# Nanobody design against 7-cyano-7-deazaguanine synthase

A loop glycine, with no side chain to cover its backbone, marks this site on 7-cyano-7-deazaguanine synthase from Methanocorpusculaceae. Nearby helices supply a mix of hydrophobic and charged side chains. All structures and outcomes here are computed predictions, untested by experiment.

Target sequence: MTLSEILREHSSALVALSGGTDSMTLLAAFVKEGLPVCAATIRSEFTPPDEATRAEHFARRLGVNWRVIDVSVLSEERLQFNPPDRCYICKKLIMTKILEAADGKTVCDGTHADDAAEERPGRKALTELGIVSPFTLAGIGKKEIISLAKELGVPVIPSSSCLATRIPFGEEITEDSLKKIAEAESFLREKGITGMLRVRLSSGRAVIETENNEKARAELYADDLKTIGFSTIAFREYKTGGGNSWNRIEQ

Starting nanobody: EVQLVESGGGLVQPGRSLTLSCAASGFISFLFIVGWYRQAPGKQRELVAAIVLRKTNYADSVKGRFTISRDNAKNSIYLQMNSLRPEDTALYYCARENLFGDGVPDVWGQGTQVTVSS

Predicted complex (target, then binder):
């Protein structure tokens, strides 16, 4: 079935809207088809900086009803020490909250065919909850989503994962550590870092990962970053999949 | 790569009407704001009218006199200018901007001159 045919079968949908390219492109596709649609964004301790603000701005400019759903993921004891199945637990928790808010509407998300082929733990949670993934059903992968986003004029945003990925698996996740990570990433964005950006944190030691062409710019702010409260600060080049390798087993 | 070409300018008497046309070389997506701007001699370029997602917006100085419209079948955007005044004399530009951009158009036409004079 084509994307258009799939979207029409799930009209009056609620889109799980993040500030990322995939979900924004999905929402724009519903609007392009003239279909009734609304959007909801999860905001949790794991949410990257400014994600909800970007999602709100996008939905508002499209004229789509939008709401934020605040969820405490750290209240879930199973997540406190960053377990290997974190993405499954987290996804099930947050998408259950979106389903509760959907008031009977079909919930759609931006999962695409390349994600589905990788058998990611978060996808299991989506299947169990009956979440519809129109890009997956249409056989549309990431390359096609980026092409559609550019055609439609949807912003293409650098990939970002939840803040829990900045902390090694098995290490305690605290609200304080997540706030420091978020503050540092937001500060560097405000100072003009536009590419891939990750502030890794282990036992108070921060490693700032950027694209190589932005590393020197980020280094200019080392003293400012120290005021956030890290014990040490180092800088290195971001590598795709280059976070803690055991954090990648589950994703 | 979209190109924009304006036409329809000219010399007209006060109180008369003109229609400006902006031909696009390709389809402009519904997520682009298309606008008419004008620049009078010695002044900064200013927005006159814009259209996106079937919503229109106008400068206060032209409300009720000018109408922007879009014809997707012809890849064209129009500015109907009624009750023209000498103050409307300017070089008129068509431009587009991404709805989610920084408020700066990314494609401009070359402009068409409108002169309102007795």
């Amino acid at each position: 079935m084509t994307l258009s045919e799939i979207l029409r079968e799930h009209s009056s949908a609620l889109v799980a809207l993040s500030g990322g390219t995939d979900s924004m492109t999905l929402l724009a596709a519903f609007v392009k088809e003239g279909l009734p649609v609304c959007a909801a964004t999860i905001r949790s301790e794991f949410t990257p900086p400014d994600e909800a603000t970007r999602a709100e701005h996008f939905a508002r400019r499209l004229g789509v009803n939008w709401r934020v759903i605040d969820v405490s993921v750290l209240s879930e004891e199973r997540l406190q020490f960053n377990p290997p199945d974190r993405c499954y637990i987290c996804k099930k928790l947050i998408m259950t909250k979106i389903l509760e808010a959907a008031d009977g509407k079909t919930v759609c998300d931006g999962t695409h065919a390349d994600d589905a082929a990788e058998e990611r733990p978060g996808r299991k949670a989506l299947t169990e909850l009956g979440i519809v993934s129109p890009f997956t059903l249409a056989g549309i992968g990431k390359k096609e989503i980026i092409s559609l986003a550019k055609e439609l004029g949807v912003p293409v945003i650098p990939s970002s994962s939840c803040l829990a990925t900045r902390i090694p698996f098995g290490e305690e996740i605290t609200e304080d550590s997540l706030k420091k990570i978020a503050e540092a990433e937001s500060f560097l964005r405000e100072k003009g870092i536009t590419g891939m950006l990750r502030v890794r944190l282990s036992s108070g030691r921060a490693v700032i990962e950027t694209e190589n062409n932005e590393k020197a710019r980020a280094e200019l702010y080392a003293d400012d970053l120290k005021t956030i409260g890290f014990s040490t600060i180092a800088f290195r080049e971001y590598k795709t999949g280059g976070g803690n390798s055991w954090n990648r087993i589950e994703q | 790569e979209v190109q924009l070409v304006e036409s329809g300018g000219g010399l007209v008497q006060p109180g008369r009407s003109l229609t400006l046309s902006c031909a696009a070389s390709g389809f402009i997506s519904f997520l682009f704001i298309v606008g008419w701007y004008r620049q009078a001699p010695g002044k900064q370029r200013e927005l006159v009218a814009a259209i996106v997602l079937r919503k229109t917006n106008y400068a206060d100085s032209v409300k009720g006199r000018f109408t922007i419209s879009r014809d997707n079948a012809k890849n064209s955007i129009y500015l109907q200018m009624n009750s023209l005044r000498p103050e409307d004399t300017a070089l008129y530009y068509c431009a587009r901007e991404n709805l989610f951009g920084d408020g700066v158009p990314d494609v401009w036409g070359q402009g068409t001159q409108v002169t309102v004079s007795s």

Numbering is sequential along each chain, rather than by an antibody scheme. Initially, the binder's CDR1 loop touches target Val31, Lys32, Leu152 and that glycine, Gly153. CDR2 touches Leu62, and CDR3 reaches Phe58, Arg61, Gly153 and Pro155. Each candidate carries mutations in the binder and is compared with the parent sequence, the best design so far.

(1) Phenylalanine 30 to tyrosine, leucine 53 to tyrosine and phenylalanine 100 to arginine: predicted affinity falls. The original residues touch target Val31 and Lys32 (from position 30), Leu62 (from 53), and Phe58, Arg61 and Pro155 (from 100). The candidate cannot be placed reliably, but an arginine near target Arg61 may be repelled.

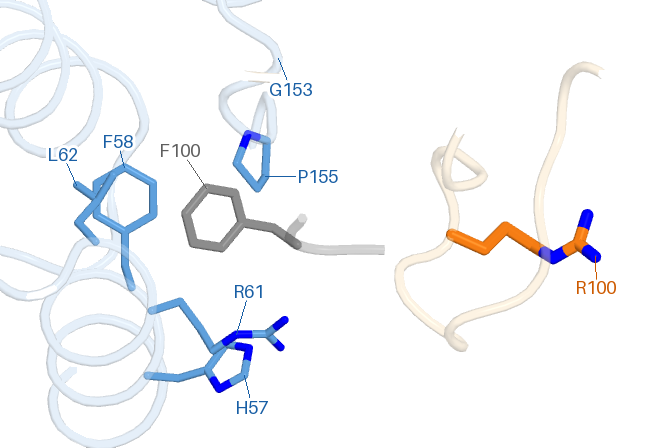
Phenylalanine 100 to arginine, overlaid on the parent pose near target Phe58, Arg61 and Pro155, with the old side chain gray, the new orange and target residues blue. In every panel, a dashed line is a polar contact in that particular model; the text counts only contacts that most of the models share.

(2) Phenylalanine 30 to leucine, phenylalanine 32 to tyrosine and lysine 55 to glutamate: computed binding goes up. Binder Tyr32 keeps the contact with target Gly153, adds Lys150 and Leu152, and hydrogen-bonds to the Lys150 backbone. Binder Leu30 trades target Val31 for Ala28 and Leu152, while position 55 makes no lasting contact before or after. Elsewhere, binder Phe27 gains target Lys150 and Glu151, and binder Leu31 gains Phe58; binder Ser29 and Leu53 lose their contacts. The new hydroxyl plausibly helps, though its effect is not isolated. All three mutations carry forward.

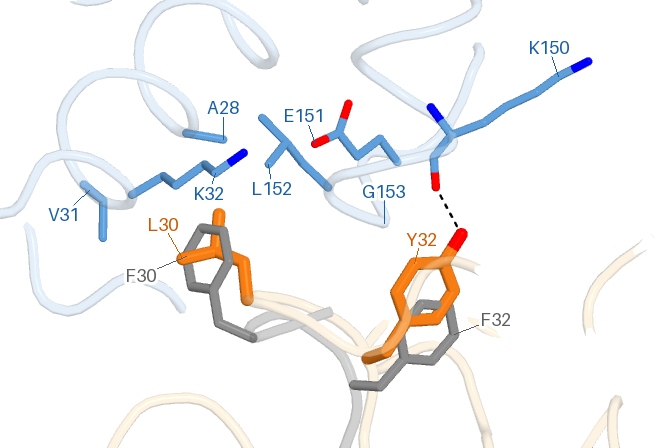
Phenylalanine 30 to leucine and phenylalanine 32 to tyrosine, with target Ala28, Lys32, Lys150 and Leu152.

(3) Leucine 31 to valine with leucine 99 to aspartate is predicted to be very damaging. In the parent sequence, Leu31 sits against target Phe58, Leu62, Leu152, Gly153 and Val154, sharing a backbone hydrogen bond with Leu152, and binder Leu99 rests on Arg61. No dependable pose emerges; the shorter side chains may leave these surfaces uncovered.

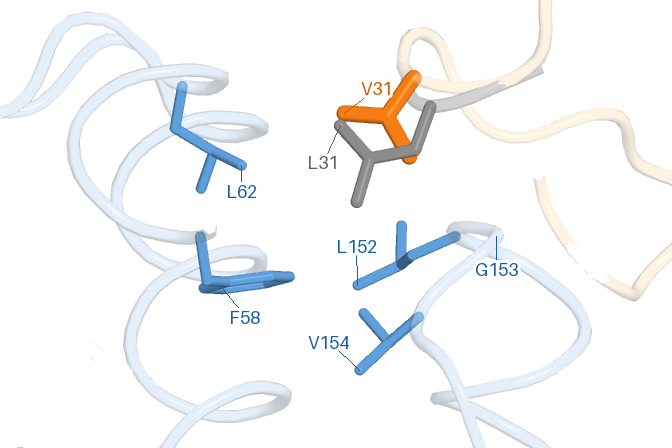
Leucine 31 to valine, overlaid on the parent pose among target Phe58, Leu62 and Leu152.

(4) With tyrosine 32 to phenylalanine, asparagine 98 to serine and phenylalanine 100 to proline, predicted affinity falls steeply. The new contacts are uncertain. The candidate gives up side chains that hydrogen-bond to the backbone of target Lys150 and Gly153, and proline probably cannot match the aromatic ring's reach across Phe58, Arg61, Leu62 and Pro155.

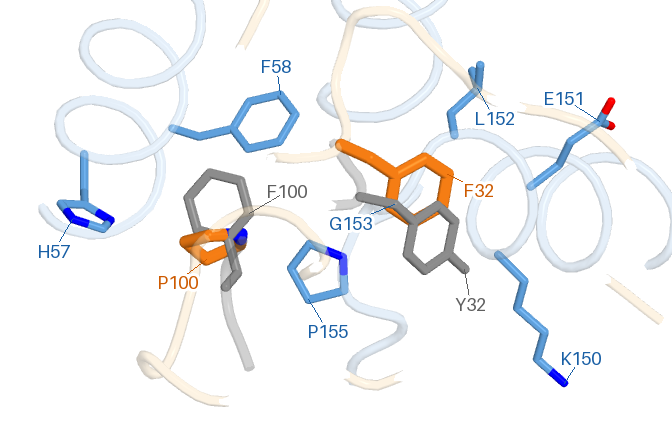
Phenylalanine 100 to proline and tyrosine 32 to phenylalanine, with target Phe58, Lys150 and Pro155.

(5) Leucine 31 to phenylalanine plus asparagine 98 to proline is expected to reduce affinity greatly. The binder finds no clear placement. A rigid ring may fit poorly between target Phe58, Leu62 and Leu152, and proline cannot donate a hydrogen bond to Gly153, but this candidate cannot separate the two effects.

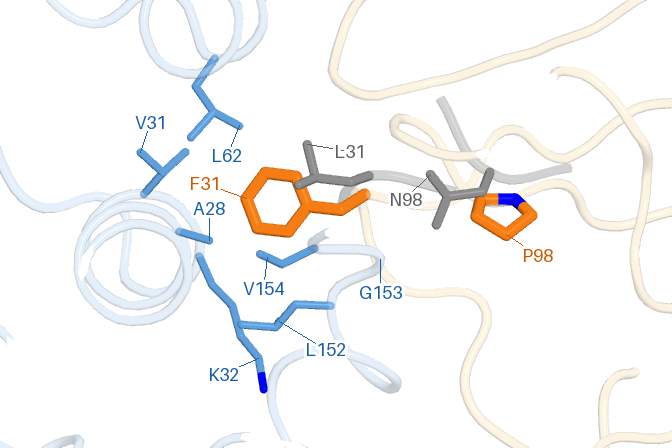
Leucine 31 to phenylalanine and asparagine 98 to proline, near target Leu62, Leu152 and Gly153.

(6) Leucine 31 to glutamate, tyrosine 32 to phenylalanine and asparagine 98 to serine: computed binding goes down sharply. The pose is unresolved, but burying a charge in the hydrophobic patch that holds binder Leu31 would likely be costly. The hydroxyl facing target Lys150 is also gone.

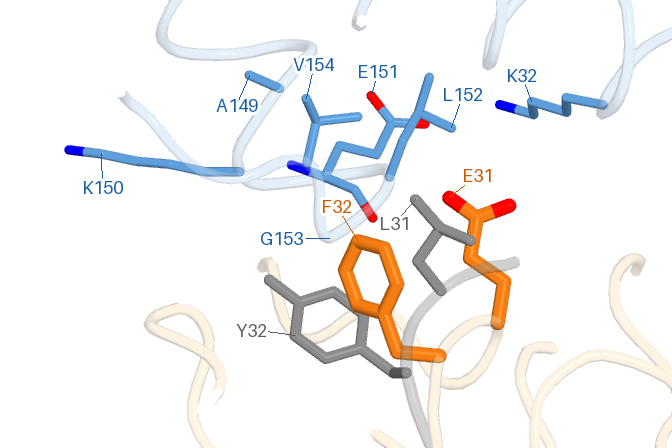
Leucine 31 to glutamate and tyrosine 32 to phenylalanine, overlaid on the parent pose beside target Lys150, Leu152 and Val154.

(7) After leucine 30 to tryptophan and phenylalanine 100 to glutamine, predicted affinity falls far below that of the parent sequence. No trustworthy contacts result. Tryptophan may crowd target Ala28, Lys32 and Leu152, while glutamine offers a polar amide where Phe58 and Pro155 had an aromatic partner.

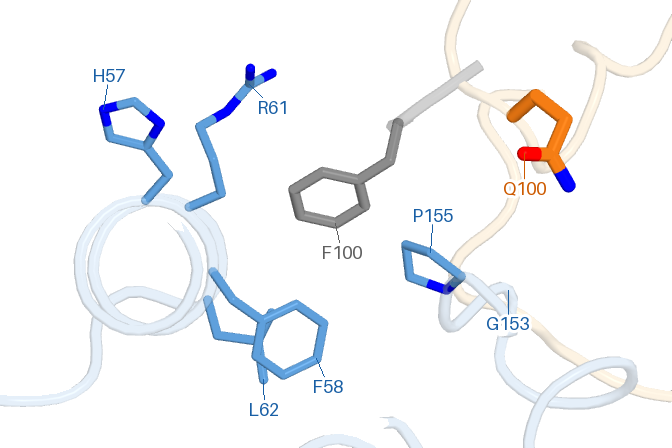
Phenylalanine 100 to glutamine, overlaid on the parent pose near target Phe58, Arg61 and Pro155.

(8) Combining leucine 31 to phenylalanine, tyrosine 32 to phenylalanine and asparagine 98 to proline is predicted to be severely damaging. This is candidate 5 without the hydroxyl that bonds to target Lys150, and it too lacks a settled pose. Since both fare badly, the comparison says little about that hydroxyl.

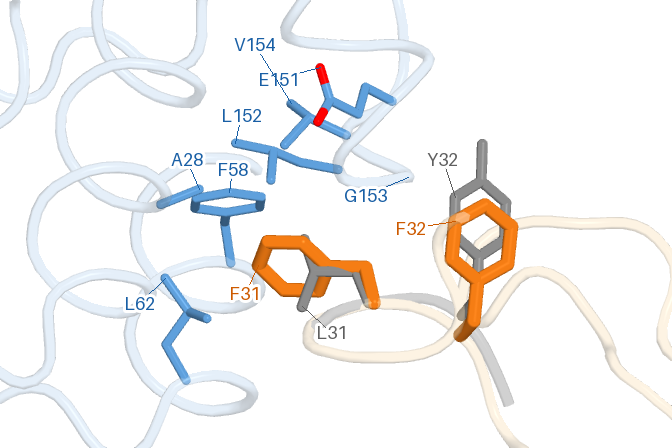
Leucine 31 and tyrosine 32 each to phenylalanine, with target Phe58, Leu62 and Leu152.

(9) Leucine 30 to valine and phenylalanine 100 to isoleucine: computed binding goes down a long way. Placement is uncertain, although both replacements are hydrophobic. These smaller side chains branch close to the backbone and may fall short of target Ala28 and Phe58, respectively.

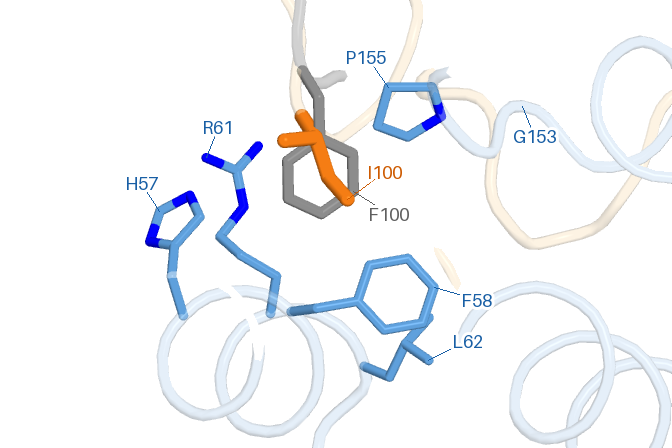
Phenylalanine 100 to isoleucine, beside target Phe58, Arg61 and Pro155.

(10) Phenylalanine 27 to valine, leucine 31 to tyrosine and asparagine 98 to aspartate are together expected to reduce affinity heavily. The complex is too uncertain to read. Valine offers less surface to target Lys150 and Glu151, and tyrosine may be too bulky or polar for the patch around Leu152.

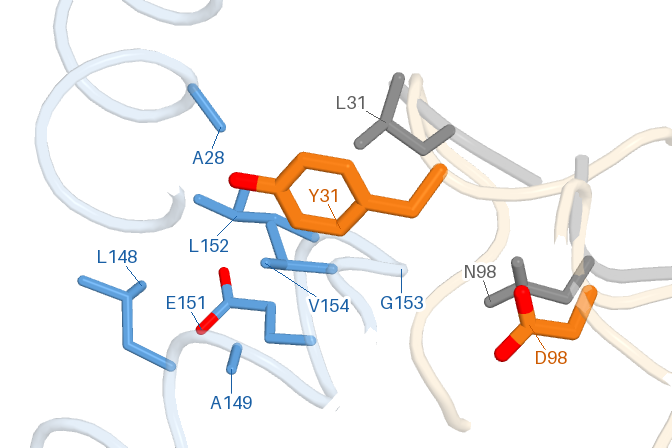
Leucine 31 to tyrosine and asparagine 98 to aspartate, overlaid on the parent pose near target Leu152, Gly153 and Val154.

(11) With phenylalanine 27 to valine, leucine 99 to tyrosine and phenylalanine 100 to proline, predicted affinity falls sharply. Both binder residues resting on target Arg61 change at once, as does the ring against Glu151. No reliable arrangement appears, and proline may also reshape CDR3.

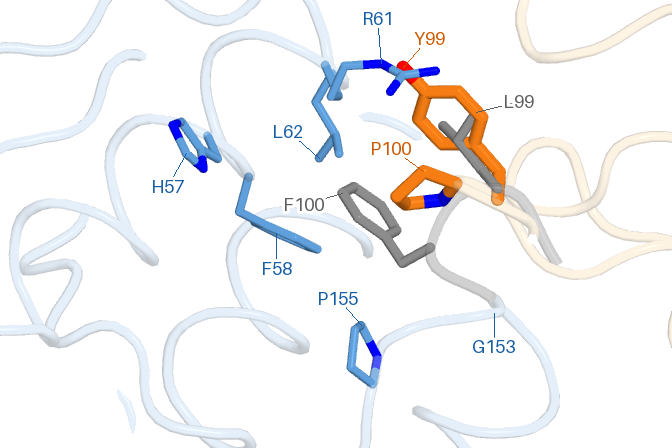
Phenylalanine 100 to proline and leucine 99 to tyrosine, with target Phe58, Arg61 and Pro155.

(12) Phenylalanine 27 to histidine with leucine 30 to methionine is predicted to be advantageous. Binder Met30 keeps target Ala28, Lys32 and Leu152 and adds Val31, suggesting that a longer side chain fills this patch better. Binder His27 keeps target Glu151 but releases Lys150. Binder Leu53 regains target Leu62, and binder Leu31 stops packing against Leu152. Both mutations enter the parent sequence.

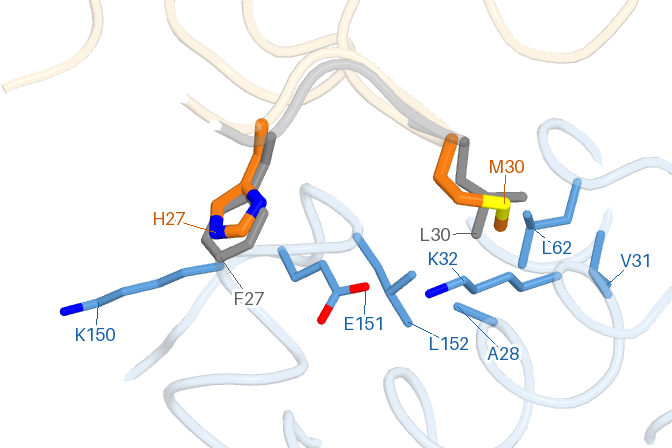
Leucine 30 to methionine and phenylalanine 27 to histidine, with target Ala28, Val31, Lys32 and Glu151.

(13) Histidine 27 to phenylalanine and leucine 53 to phenylalanine: computed binding goes down steeply. Binder Phe27 recovers target Lys150, and binder Phe53 touches Val31 as well as Leu62. These added contacts do not explain the loss.

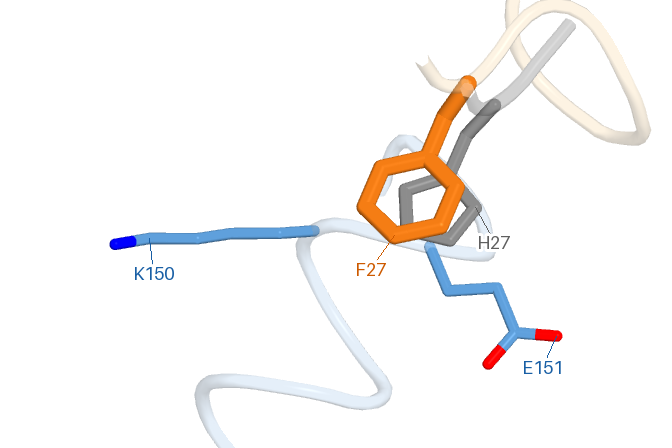
Histidine 27 to phenylalanine, beside target Lys150 and Glu151.

(14) Histidine 27 to tyrosine, methionine 30 to histidine and tyrosine 32 to glutamate are predicted to be highly damaging together. The candidate has no convincing pose. Histidine may be too polar for target Ala28, Val31 and Leu152, and charged glutamate cannot donate a hydrogen bond to the Lys150 backbone.

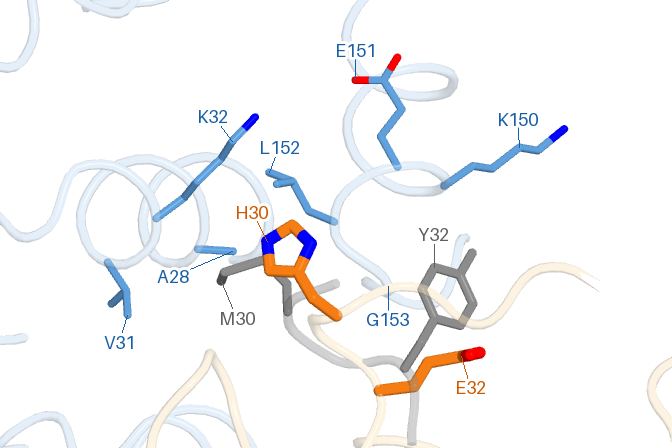
Methionine 30 to histidine and tyrosine 32 to glutamate, with target Val31, Lys32, Lys150 and Gly153.

(15) Methionine 30 to phenylalanine, asparagine 57 to threonine and asparagine 98 to proline are together expected to enhance affinity. Binder Phe30 meets the same target residues as methionine, position 57 still has no stable contact, and Pro98 gives up the hydrogen bond to target Gly153. Binder Leu31 trades target Val154 for Leu152, and binder Leu53 leaves Leu62. The contacts offer no clear cause for the gain. Proline's acceptance here does suggest that phenylalanine at 31 is the problem in candidates 5 and 8. All three mutations are kept.

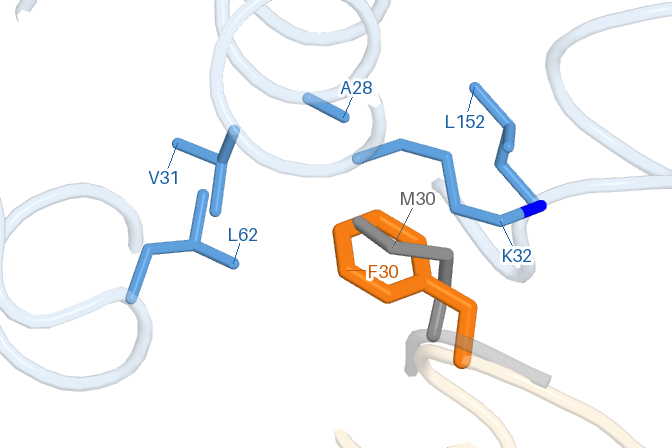
Methionine 30 to phenylalanine, among target Ala28, Val31, Lys32 and Leu152.

Candidate 15 is the best design overall, with predicted binding far better than the start and a moderately confident interface. It differs from the start by His27, Tyr32, Glu55, Thr57 and Pro98, since position 30 returns to phenylalanine.

Final nanobody: EVQLVESGGGLVQPGRSLTLSCAASGHISFLYIVGWYRQAPGKQRELVAAIVLRETTYADSVKGRFTISRDNAKNSIYLQMNSLRPEDTALYYCAREPLFGDGVPDVWGQGTQVTVSS

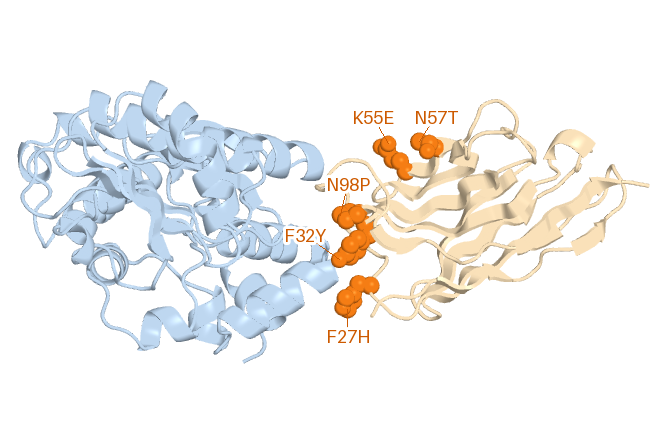
The final complex, with the target pale blue, the binder pale orange and side chains that differ from the start as orange spheres.

Against this target, the predictions favor a mostly hydrophobic interface carried by binder positions 30, 31, 32 and 100, although every preference is inferred from combined mutations. Position 30 suits phenylalanine or methionine against target Ala28, Val31, Lys32 and Leu152. Position 31 suits leucine between target Phe58, Leu62 and Leu152. Position 32 suits tyrosine, which covers target Gly153 and bonds to the Lys150 backbone, and position 100 suits phenylalanine against target His57, Phe58, Arg61 and Pro155. Binder His27 and Leu99 add contacts with Glu151 and Arg61, while the hydrogen bond from position 98 appears dispensable.

The predictions argue against replacing binder Leu31, Tyr32 or Phe100, even with hydrophobic residues, because computed binding goes down in every candidate that does so. They also disfavor the pairing of phenylalanines at 27 and 53, despite its extra contacts.